The site on this nuclear transport factor 2-like protein from Comatulida poses a mixed chemical problem. Leucine and aromatic side chains lie among glutamines and glutamates on a largely helical surface, bordered by strands and loops, so a binder has to cover nonpolar groups without stranding polar ones. All structures and outcomes described here were computed, not measured.

Target sequence: MTAANPDPSQLLAQQFTGYFYEKFQSNREQLAPLFEETSTMTFEGACFKGREQIMAKLMSLPMNMQRILSTADCQALDNTFFIVFIVGQVKSDDDHPHGFAETFLLKNVNGQISIMNSFFRLILHNV

Starting nanobody sequence: EVQLVESGGGLVQAGGSLRLSCVASGITIGKSLIAWYRQPPGNERDWVATIMFSQTQYADSVKGRFTVSRDNAKNTLYLQMNSLEPEDTATYYCWDFFNEIWGQGTLVTVSS

This is the structural model for those sequences.
């Protein structure tokens, strides 16, 4: 008996988050095509709408900001929409890592993935 | 209208190499989550490898021996299989996650 096959939705979660965090760290501007003009990002409570605003916010974050993924979960709502939930740690120049949670709502448009919504929150000691 | 067509299978001696192709039509392979599966004779399908964007994952049984790559201009996915073993004998399928479409498969036979 061969080992059980991985859950396809979990494969998506791992592949997408791996790509997103790699590009965020190494070539952040290449994330722009993942967002649509109707996409919305909530980052630490502030709302950014559309590709331009979202990318401006992402490009404003420290260049050496590194995310270390601890857990990524994915649920398929149907063949079109997928929710990815991430918990991990983020570290930058200050050497003190912080927990974070991030959620993506992904949309499949003819075999191409886009981010419809995202949420990012640092998990701080007194939050 | 979405189709995946595998090719490149055949008979090869243990220790040999083979490159499989999966040509897609009706979808753009570059942003899709595409996987290789294989079905050994008389057994269930086993996951082999997955690629999406620049990210790849491999089953432990093939890690280090198999490599997935993509040619976006030809809308084609490749599976480079090296150091083949008799247990790699199977029909190899490519699979598109988002459309849930399988190819027809290509048979690989590894002789001892």
């Amino acid at each position: 008996m061969t080992a059980a096959n991985p859950d396809p939705s979990q494969l998506l979660a791992q592949q997408f988050t791996g790509y997103f965090y790699e590009k965020f760290q190494s070539n952040r501007e290449q994330l722009a095509p993942l967002f649509e003009e109707t996409s919305t990002m909530t980052f630490e409570g502030a709302c950014f709408k559309g590709r331009e605003q979202i990318m401006a916010k992402l490009m404003s974050l420290p260049m050496n900001m590194q995310r270390i993924l601890s857990t990524a979960d994915c649920q398929a709502l149907d063949n079109t929409f997928f929710i990815v939930f991430i918990v991990g740690q983020v570290k930058s120049d200050d050497d003190h890592p912080h927990g974070f949670a991030e959620t993506f709502l992904l949309k499949n448009v003819n075999g191409q993935i886009s981010i419809m919504n995202s949420f990012f929150r640092l998990i701080l000691h007194n939050v | 209208e979405v189709q995946l067509v595998e090719s490149g299978g055949g008979l090869v001696q243990a220790g040999g190499s083979l490159r499989l192709s999966c040509v897609a039509s009706g979808i753009t392979i570059g942003k899709s989550l595409i996987a290789w599966y294989r079905q050994p004779p008389g057994n269930e399908r086993d996951w082999v490898a997955t690629i999406m964007f620049s990210q790849t994952q491999y089953a432990d049984s093939v890690k280090g021996r198999f490599t997935v790559s993509r040619d976006n201009a030809k809308n084609t996915l490749y599976l480079q299989m090296n150091s083949l073993e008799p247990e790699d004998t199977a029909t190899y399928y490519c699979w598109d996650f988002f459309n849930e479409i399988w190819g027809q498969g290509t048979l690989v036979t590894v002789s001892s």

Numbering runs sequentially along each chain and follows no antibody scheme. Every trial altered the nanobody and was compared with the parent sequence, the best design up to that point.

## Trial 1: positions 31 and 52

Lys31→Arg with Met52→Leu improved the predicted affinity. In CDR1, arginine kept lysine's packing against target Gln112 and added a hydrogen bond to the Ile113 backbone, plausibly through its guanidinium group. In CDR2, Leu52 retained target Gln15 but exchanged Leu12 and Ile113 for Phe16. Either substitution could have helped, and both were carried forward.

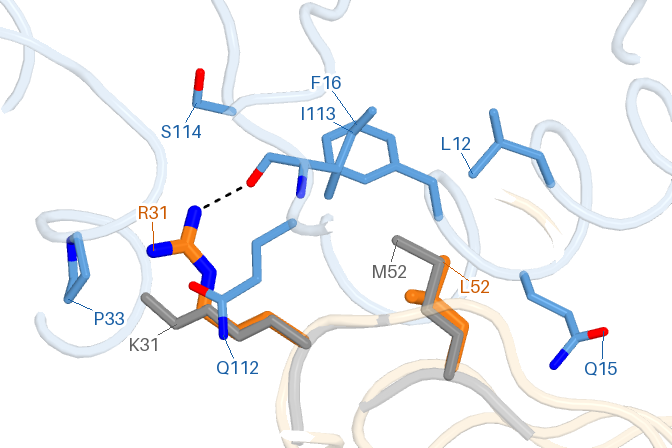
Lys31→Arg and Met52→Leu near target Gln15, Phe16, Gln112 and Ile113, with old side chains gray, new ones orange and target residues blue. The close-ups each come from a single predicted structure, whose polar contacts are dashed; some don't hold up in repeat predictions, and the text doesn't count them.

## Trial 2: positions 32 and 57

For Ser32→Ala with Gln57→Asn, the prediction was reduced binding. Alanine lacked the hydroxyl that had bonded to the backbone of target Gly111. The shorter Asn57 hydrogen-bonded to target Gln15 instead of Gln14 and no longer packed against either. New hydrogen bonds elsewhere apparently did not compensate, and the parent sequence stood.

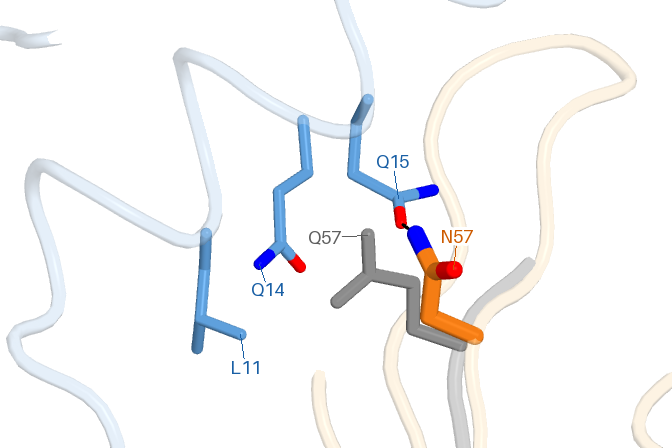
Gln57→Asn beside target Leu11, Gln14 and Gln15.

## Trial 3: positions 51, 54 and 97

With Ile51→Pro, Ser54→Thr and Phe97→Met, binding probably deteriorated sharply. No reliable complex emerged, leaving only the old contacts to interpret. Ser54 had bonded to target Glu22, and Phe97 in CDR3 had covered target Pro8 and Phe82. Ile51 scarcely met the target, but proline might have distorted its backbone.

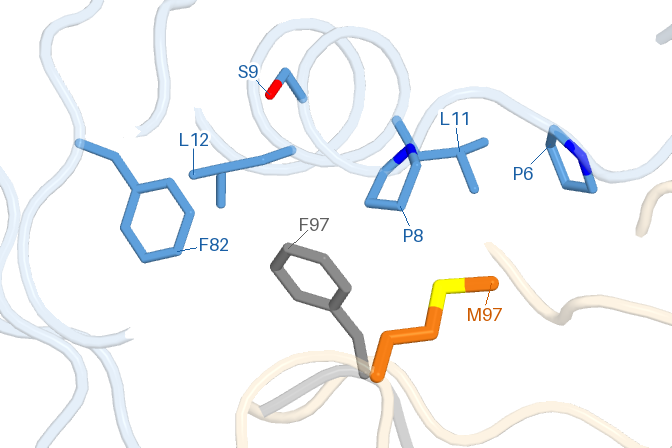
Phe97→Met near target Pro8, Leu12 and Phe82.

## Trial 4: positions 33, 51 and 97

The variant with Leu33→Ala, Ile51→Val and Phe97→His behaved as a much poorer binder in the prediction. Ala33 hardly reached target Leu12, where leucine had packed, and the more polar His97 kept target Pro8 but lost Phe82. Val51 remained peripheral. Thinner coverage of the nonpolar surface was a likely cause.

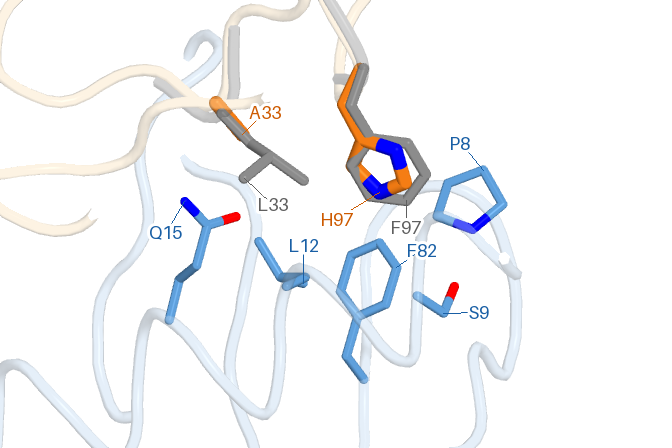
Phe97→His and Leu33→Ala near target Pro8, Leu12 and Phe82.

## Trial 5: positions 33 and 98

The Leu33→Glu, Phe98→Val variant showed greatly reduced predicted binding and no dependable pose. Glutamate would have brought charge against target Leu12, while valine was probably too small to replace a ring spanning target Leu12, Phe82, Asn108, Gly111 and Ile113.

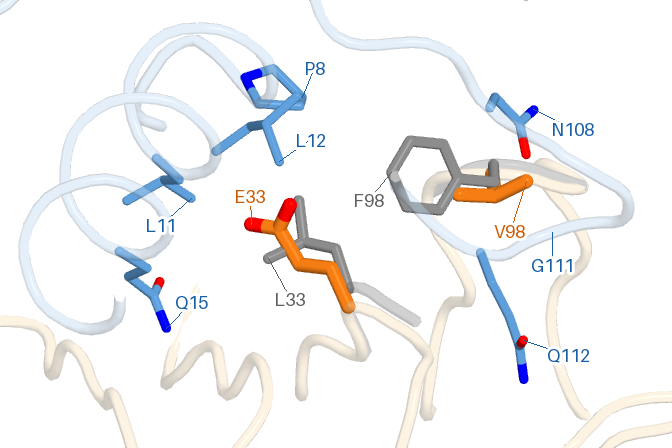
Phe98→Val and Leu33→Glu, laid onto the earlier design's pose, near target Leu12, Asn108 and Gly111.

## Trial 6: positions 51, 54 and 100

Predicted affinity for Ile51→Phe, Ser54→Asn and Glu100→Tyr was severely compromised. Tyr100 gained packing and a hydrogen bond at target Asn79, and Phe51 stayed marginal. However, Asn54 lost the bond to target Glu22, and binder Thr50 and Leu52 shed contacts, suggesting that disturbance of CDR2 outweighed the gain.

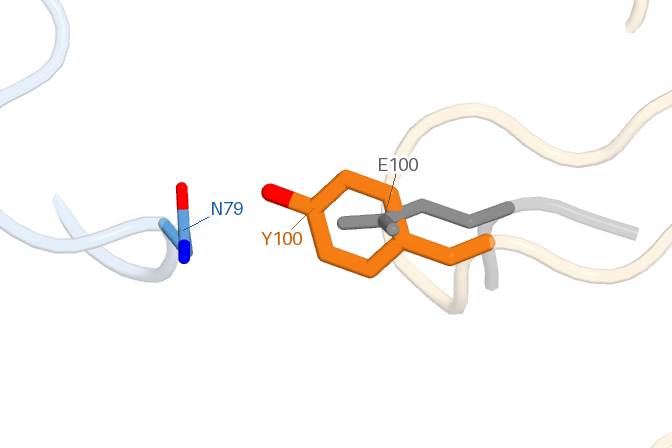
Glu100→Tyr beside target Asn79.

## Trial 7: positions 53 and 54

For Phe53→Val with Ser54→Lys, the prediction was far weaker binding, without a credible pose. Phe53 had lain against target Tyr19, Leu34 and Ile113, which valine may have been too short to reach. Lysine might have paired with target Glu22, but nothing supported this.

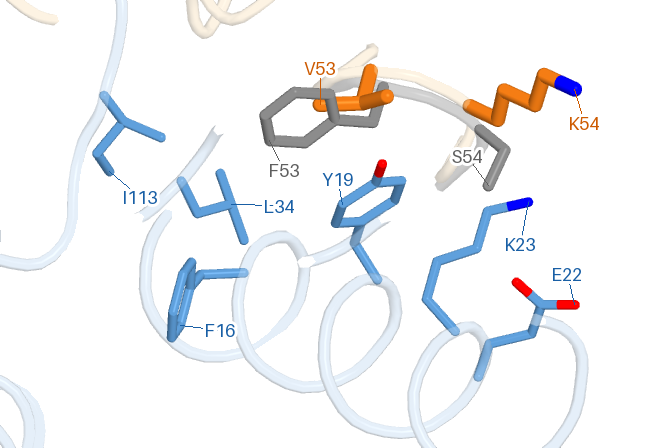
Phe53→Val and Ser54→Lys near target Tyr19, Glu22, Leu34 and Ile113.

## Trial 8: positions 50 and 95

With Thr50→Tyr and Trp95→Thr, binding probably worsened greatly, and the complex could not be placed reliably. Thr50 had fitted against target Leu11 and Gln15, where tyrosine may have been too bulky. Threonine at 95 removed the broad ring that had covered target Pro8.

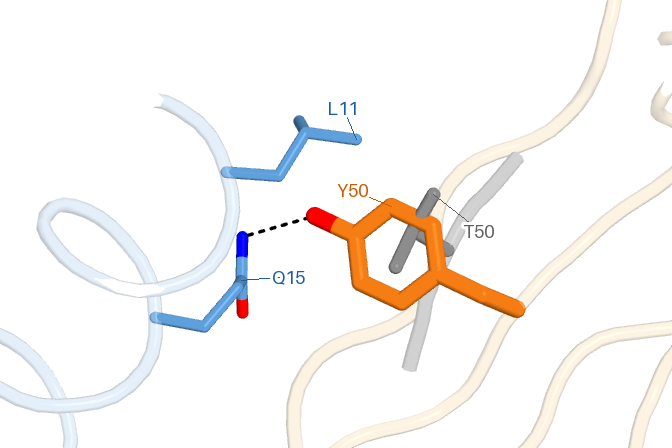
Thr50→Tyr beside target Leu11 and Gln15.

## Trial 9: positions 33, 52 and 97

The combination of Leu33→Ile, Leu52→Gly and Phe97→Tyr was modelled as a far poorer binder, with an uncertain pose. Glycine removed the side chain packed on target Gln15 and Phe16. The other substitutions were subtler, altering branching beside target Leu12 and adding a hydroxyl near Pro8 and Phe82.

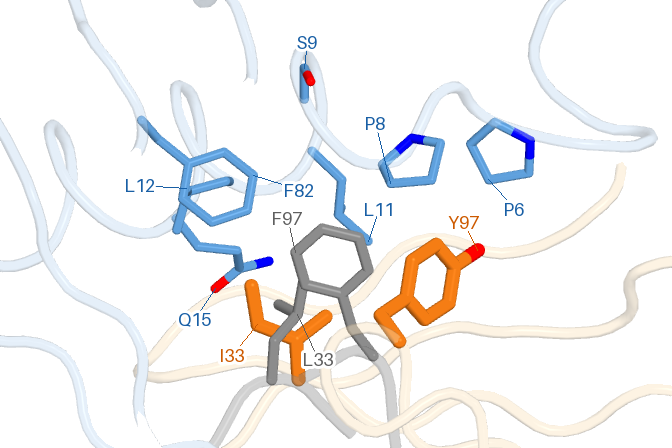
Phe97→Tyr and Leu33→Ile near target Pro8, Leu12 and Phe82.

## Trial 10: positions 32, 52 and 97

The Ser32→Phe, Leu52→Phe, Phe97→Val variant showed a large loss of predicted binding and no trustworthy structure. The new rings may have crowded target Gly111 and the Gln15–Phe16 surface, while valine offered less cover for target Pro8 and Phe82.

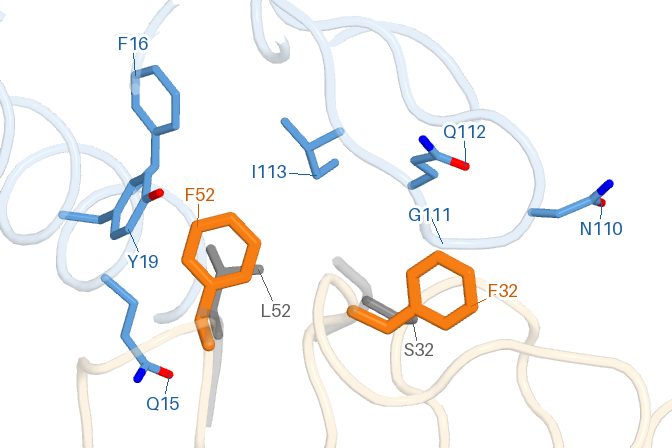
Leu52→Phe and Ser32→Phe near target Gln15, Phe16 and Gly111.

## Trial 11: positions 50, 55 and 100

Predicted affinity for Thr50→His, Gln55→Phe and Glu100→Ser fell steeply, and no pose was convincing. Gln55 had packed along target Gln15, Gly18 and Tyr19 while hydrogen-bonding to Glu22, a bond phenylalanine's side chain could not make. Histidine added bulk at position 50, whereas Glu100 had only grazed target Asn79.

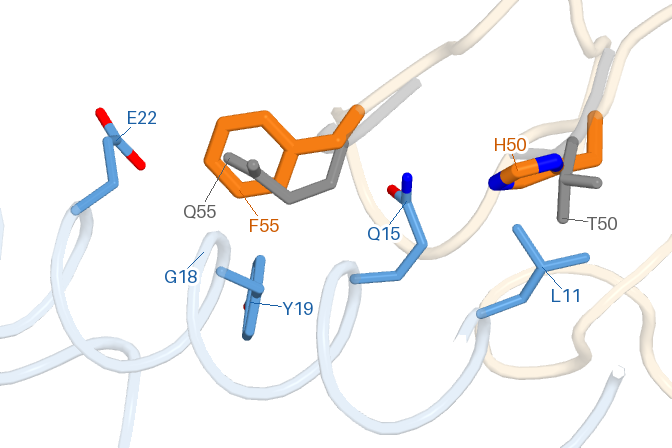
Gln55→Phe and Thr50→His near target Leu11, Gln15, Tyr19 and Glu22.

## Trial 12: positions 55, 57 and 97

For Gln55→Phe, Gln57→Tyr and Phe97→Tyr, the prediction was much weaker binding, with no settled pose. Rigid rings replaced flexible amides that had bonded to target Glu22 and Gln14, possibly suiting this polar stretch poorly. The hydroxyl added near target Pro8 and Phe82 could also have contributed.

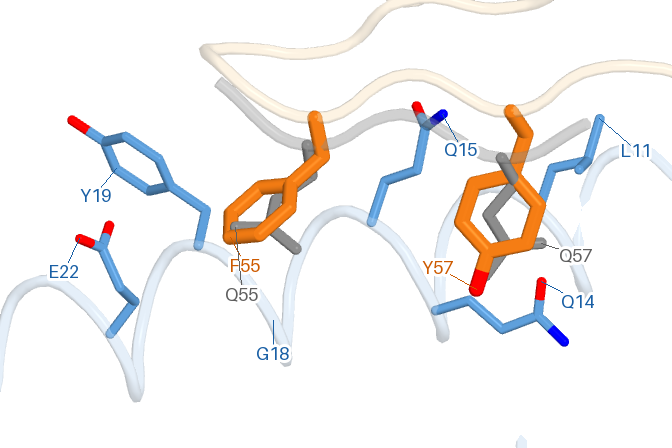
Gln55→Phe and Gln57→Tyr near target Gln14, Gln15 and Glu22.

## Trial 13: positions 28, 29 and 53

With Thr28→Ser, Ile29→Leu and Phe53→Leu, binding probably improved. Ser28 and Arg31 each gained a backbone hydrogen bond to target Gln112, which Leu29 only brushed. Leu53 kept target Tyr19 but released Leu34 and Ile113, and binder Ser54 exchanged its Glu22 bond for packing on Tyr19. Better seating of CDR1 may have outweighed these losses. All three substitutions entered the parent sequence.

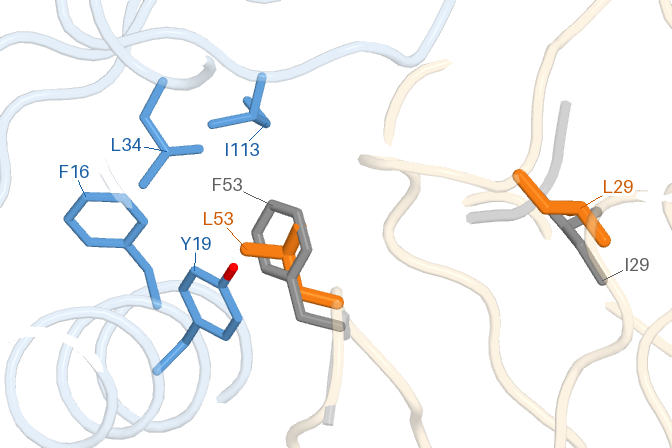
Phe53→Leu and Ile29→Leu, with target Phe16, Tyr19, Leu34 and Ile113.

## Trial 14: positions 53 and 56

The variant with Leu53→Phe and Thr56→Pro behaved as a much weaker binder in the prediction. Phenylalanine regained target Leu34, but binder Thr50 lost its backbone bond to Gln15, and Ser54 left Tyr19. Since earlier parent sequences had accommodated Phe53, proline may have strained CDR2 despite scarcely contacting the target.

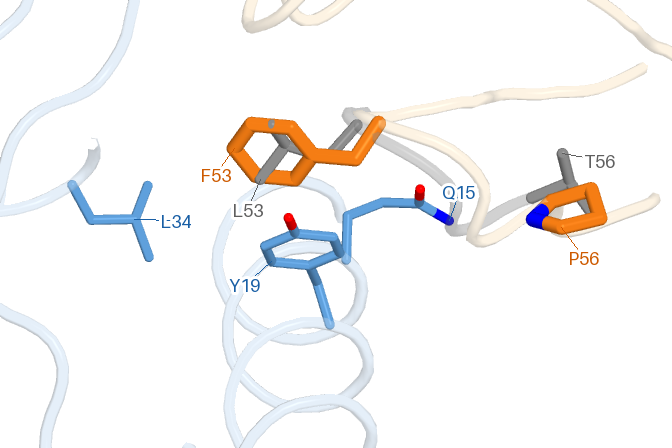
Leu53→Phe and Thr56→Pro near target Gln15, Tyr19 and Leu34.

## Trial 15: positions 30, 32 and 33

The Gly30→Glu, Ser32→Ala, Leu33→Met variant showed improved predicted binding. Leucine had packed only on target Leu12, whereas the longer, flexible methionine also reached Pro8 and Leu11. Binder Leu52 gained target Leu12, and Leu53 gained Leu34. Glu30 made little contact, and Ala32 again forfeited the Gly111 bond, so broader nonpolar packing was the likeliest explanation. All three were retained.

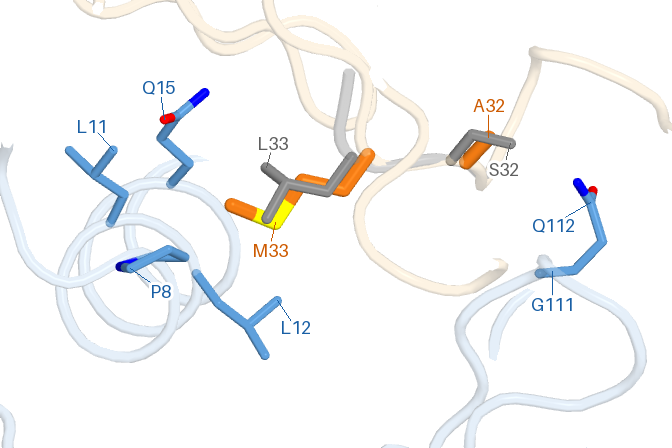
Leu33→Met and Ser32→Ala near target Pro8, Leu11, Leu12 and Gly111.

## Trial 16: positions 57 and 100

Predicted affinity for Gln57→Asn with Glu100→Asp was essentially unaltered. Asn57 kept target Leu11 and exchanged packing on Gln15 for a hydrogen bond to Gln14, while Asp100 fell short of target Asn79. These contacts seemed adaptable, and the parent sequence was kept.

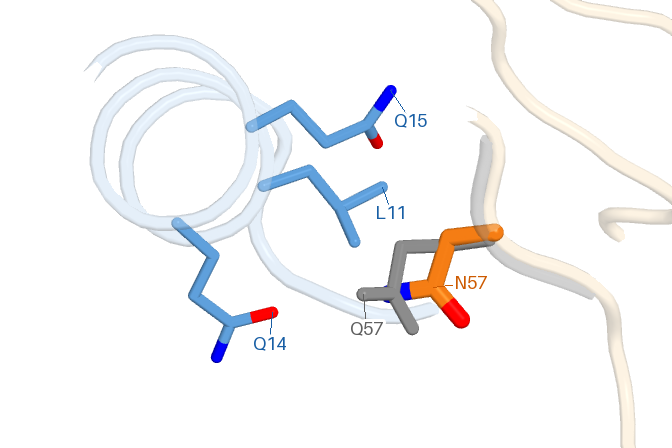
Gln57→Asn beside target Leu11, Gln14 and Gln15.

## Trial 17: positions 28 and 98

For Ser28→Asp with Phe98→Leu, the prediction was little change in binding. Asp28 preserved the backbone bond to target Gln112. Leu98 retained most of phenylalanine's contacts, including backbone bonds to target Asn79 and Asn108, and binder Phe97 took over the packing on Leu12. An aromatic ring thus appeared dispensable at 98, although neither substitution was adopted.

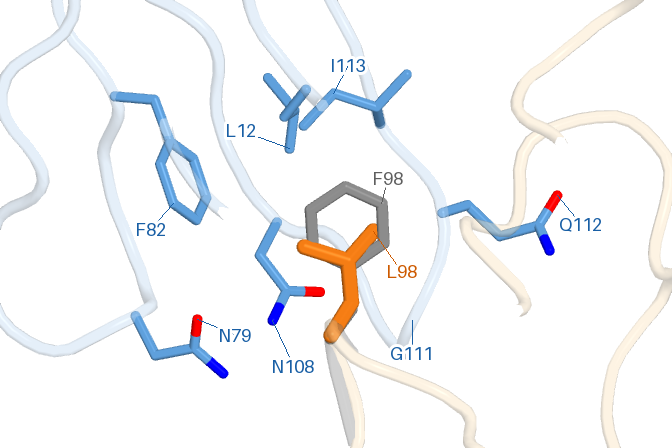
Phe98→Leu near target Leu12, Phe82, Asn108 and Ile113.

## Trial 18: positions 31, 50 and 97

With Arg31→Thr, Thr50→Ile and Phe97→Gly, binding probably deteriorated severely, and no reliable pose remained. Threonine lacked arginine's reach along target Gln112 and Ile113, isoleucine enlarged the side chain against target Gln15, and glycine removed the ring covering Pro8 and Phe82. Their effects could not be separated.

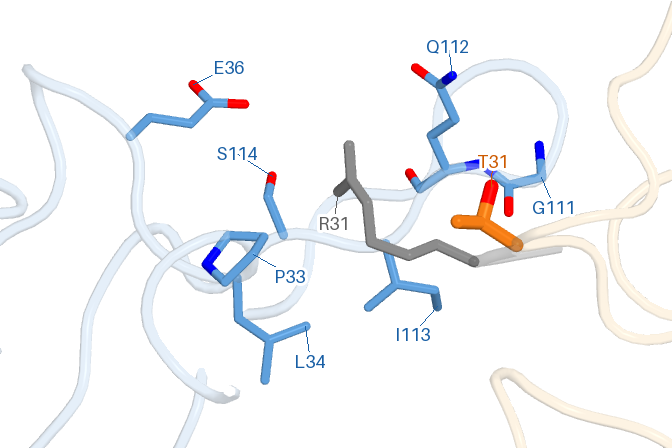
Arg31→Thr near target Gln112, Ile113 and Ser114.

## The resulting interface

The best design came from trial 15 and combined the substitutions of trials 1, 13 and 15. It was predicted to bind far better than the starting nanobody, with a confidently modelled interface.

Final sequence: EVQLVESGGGLVQAGGSLRLSCVASGISLERAMIAWYRQPPGNERDWVATILLSQTQYADSVKGRFTVSRDNAKNTLYLQMNSLEPEDTATYYCWDFFNEIWGQGTLVTVSS

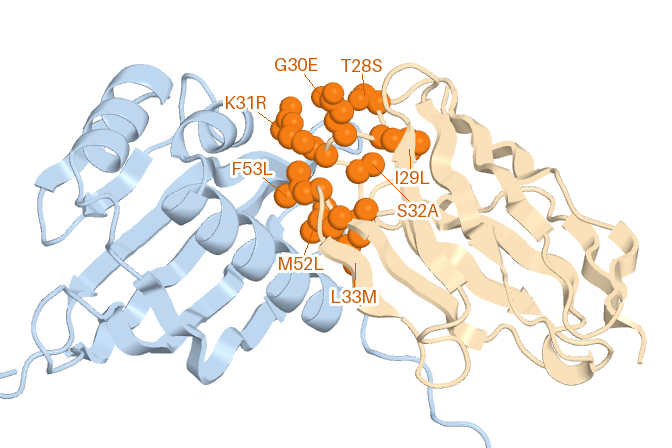
The final complex, with the target pale blue, the binder pale orange and side chains differing from the start shown as orange spheres.

Because substitutions always came in groups, preferences at single positions remained inferences. The predictions favored nonpolar cover for target Pro8, Leu11, Leu12 and Phe82, supplied by binder Met33, Trp95, Phe97, framework Trp47 and either phenylalanine or leucine at 98. Along target Gln15 to Glu22, they favored compact Thr50, leucines at 52 and 53, small Ser54 and a hydrogen-bonding Gln55. At target Gln112 and Ile113, they favored the long donor Arg31, supported by backbone bonding from position 28. Positions 57 and 100 tolerated shorter side chains of the same chemistry.

The predictions disfavored variants that replaced Phe97, put alanine or a charge at 33, enlarged residue 50, exchanged the CDR2 glutamines for aromatics, or introduced proline into CDR2.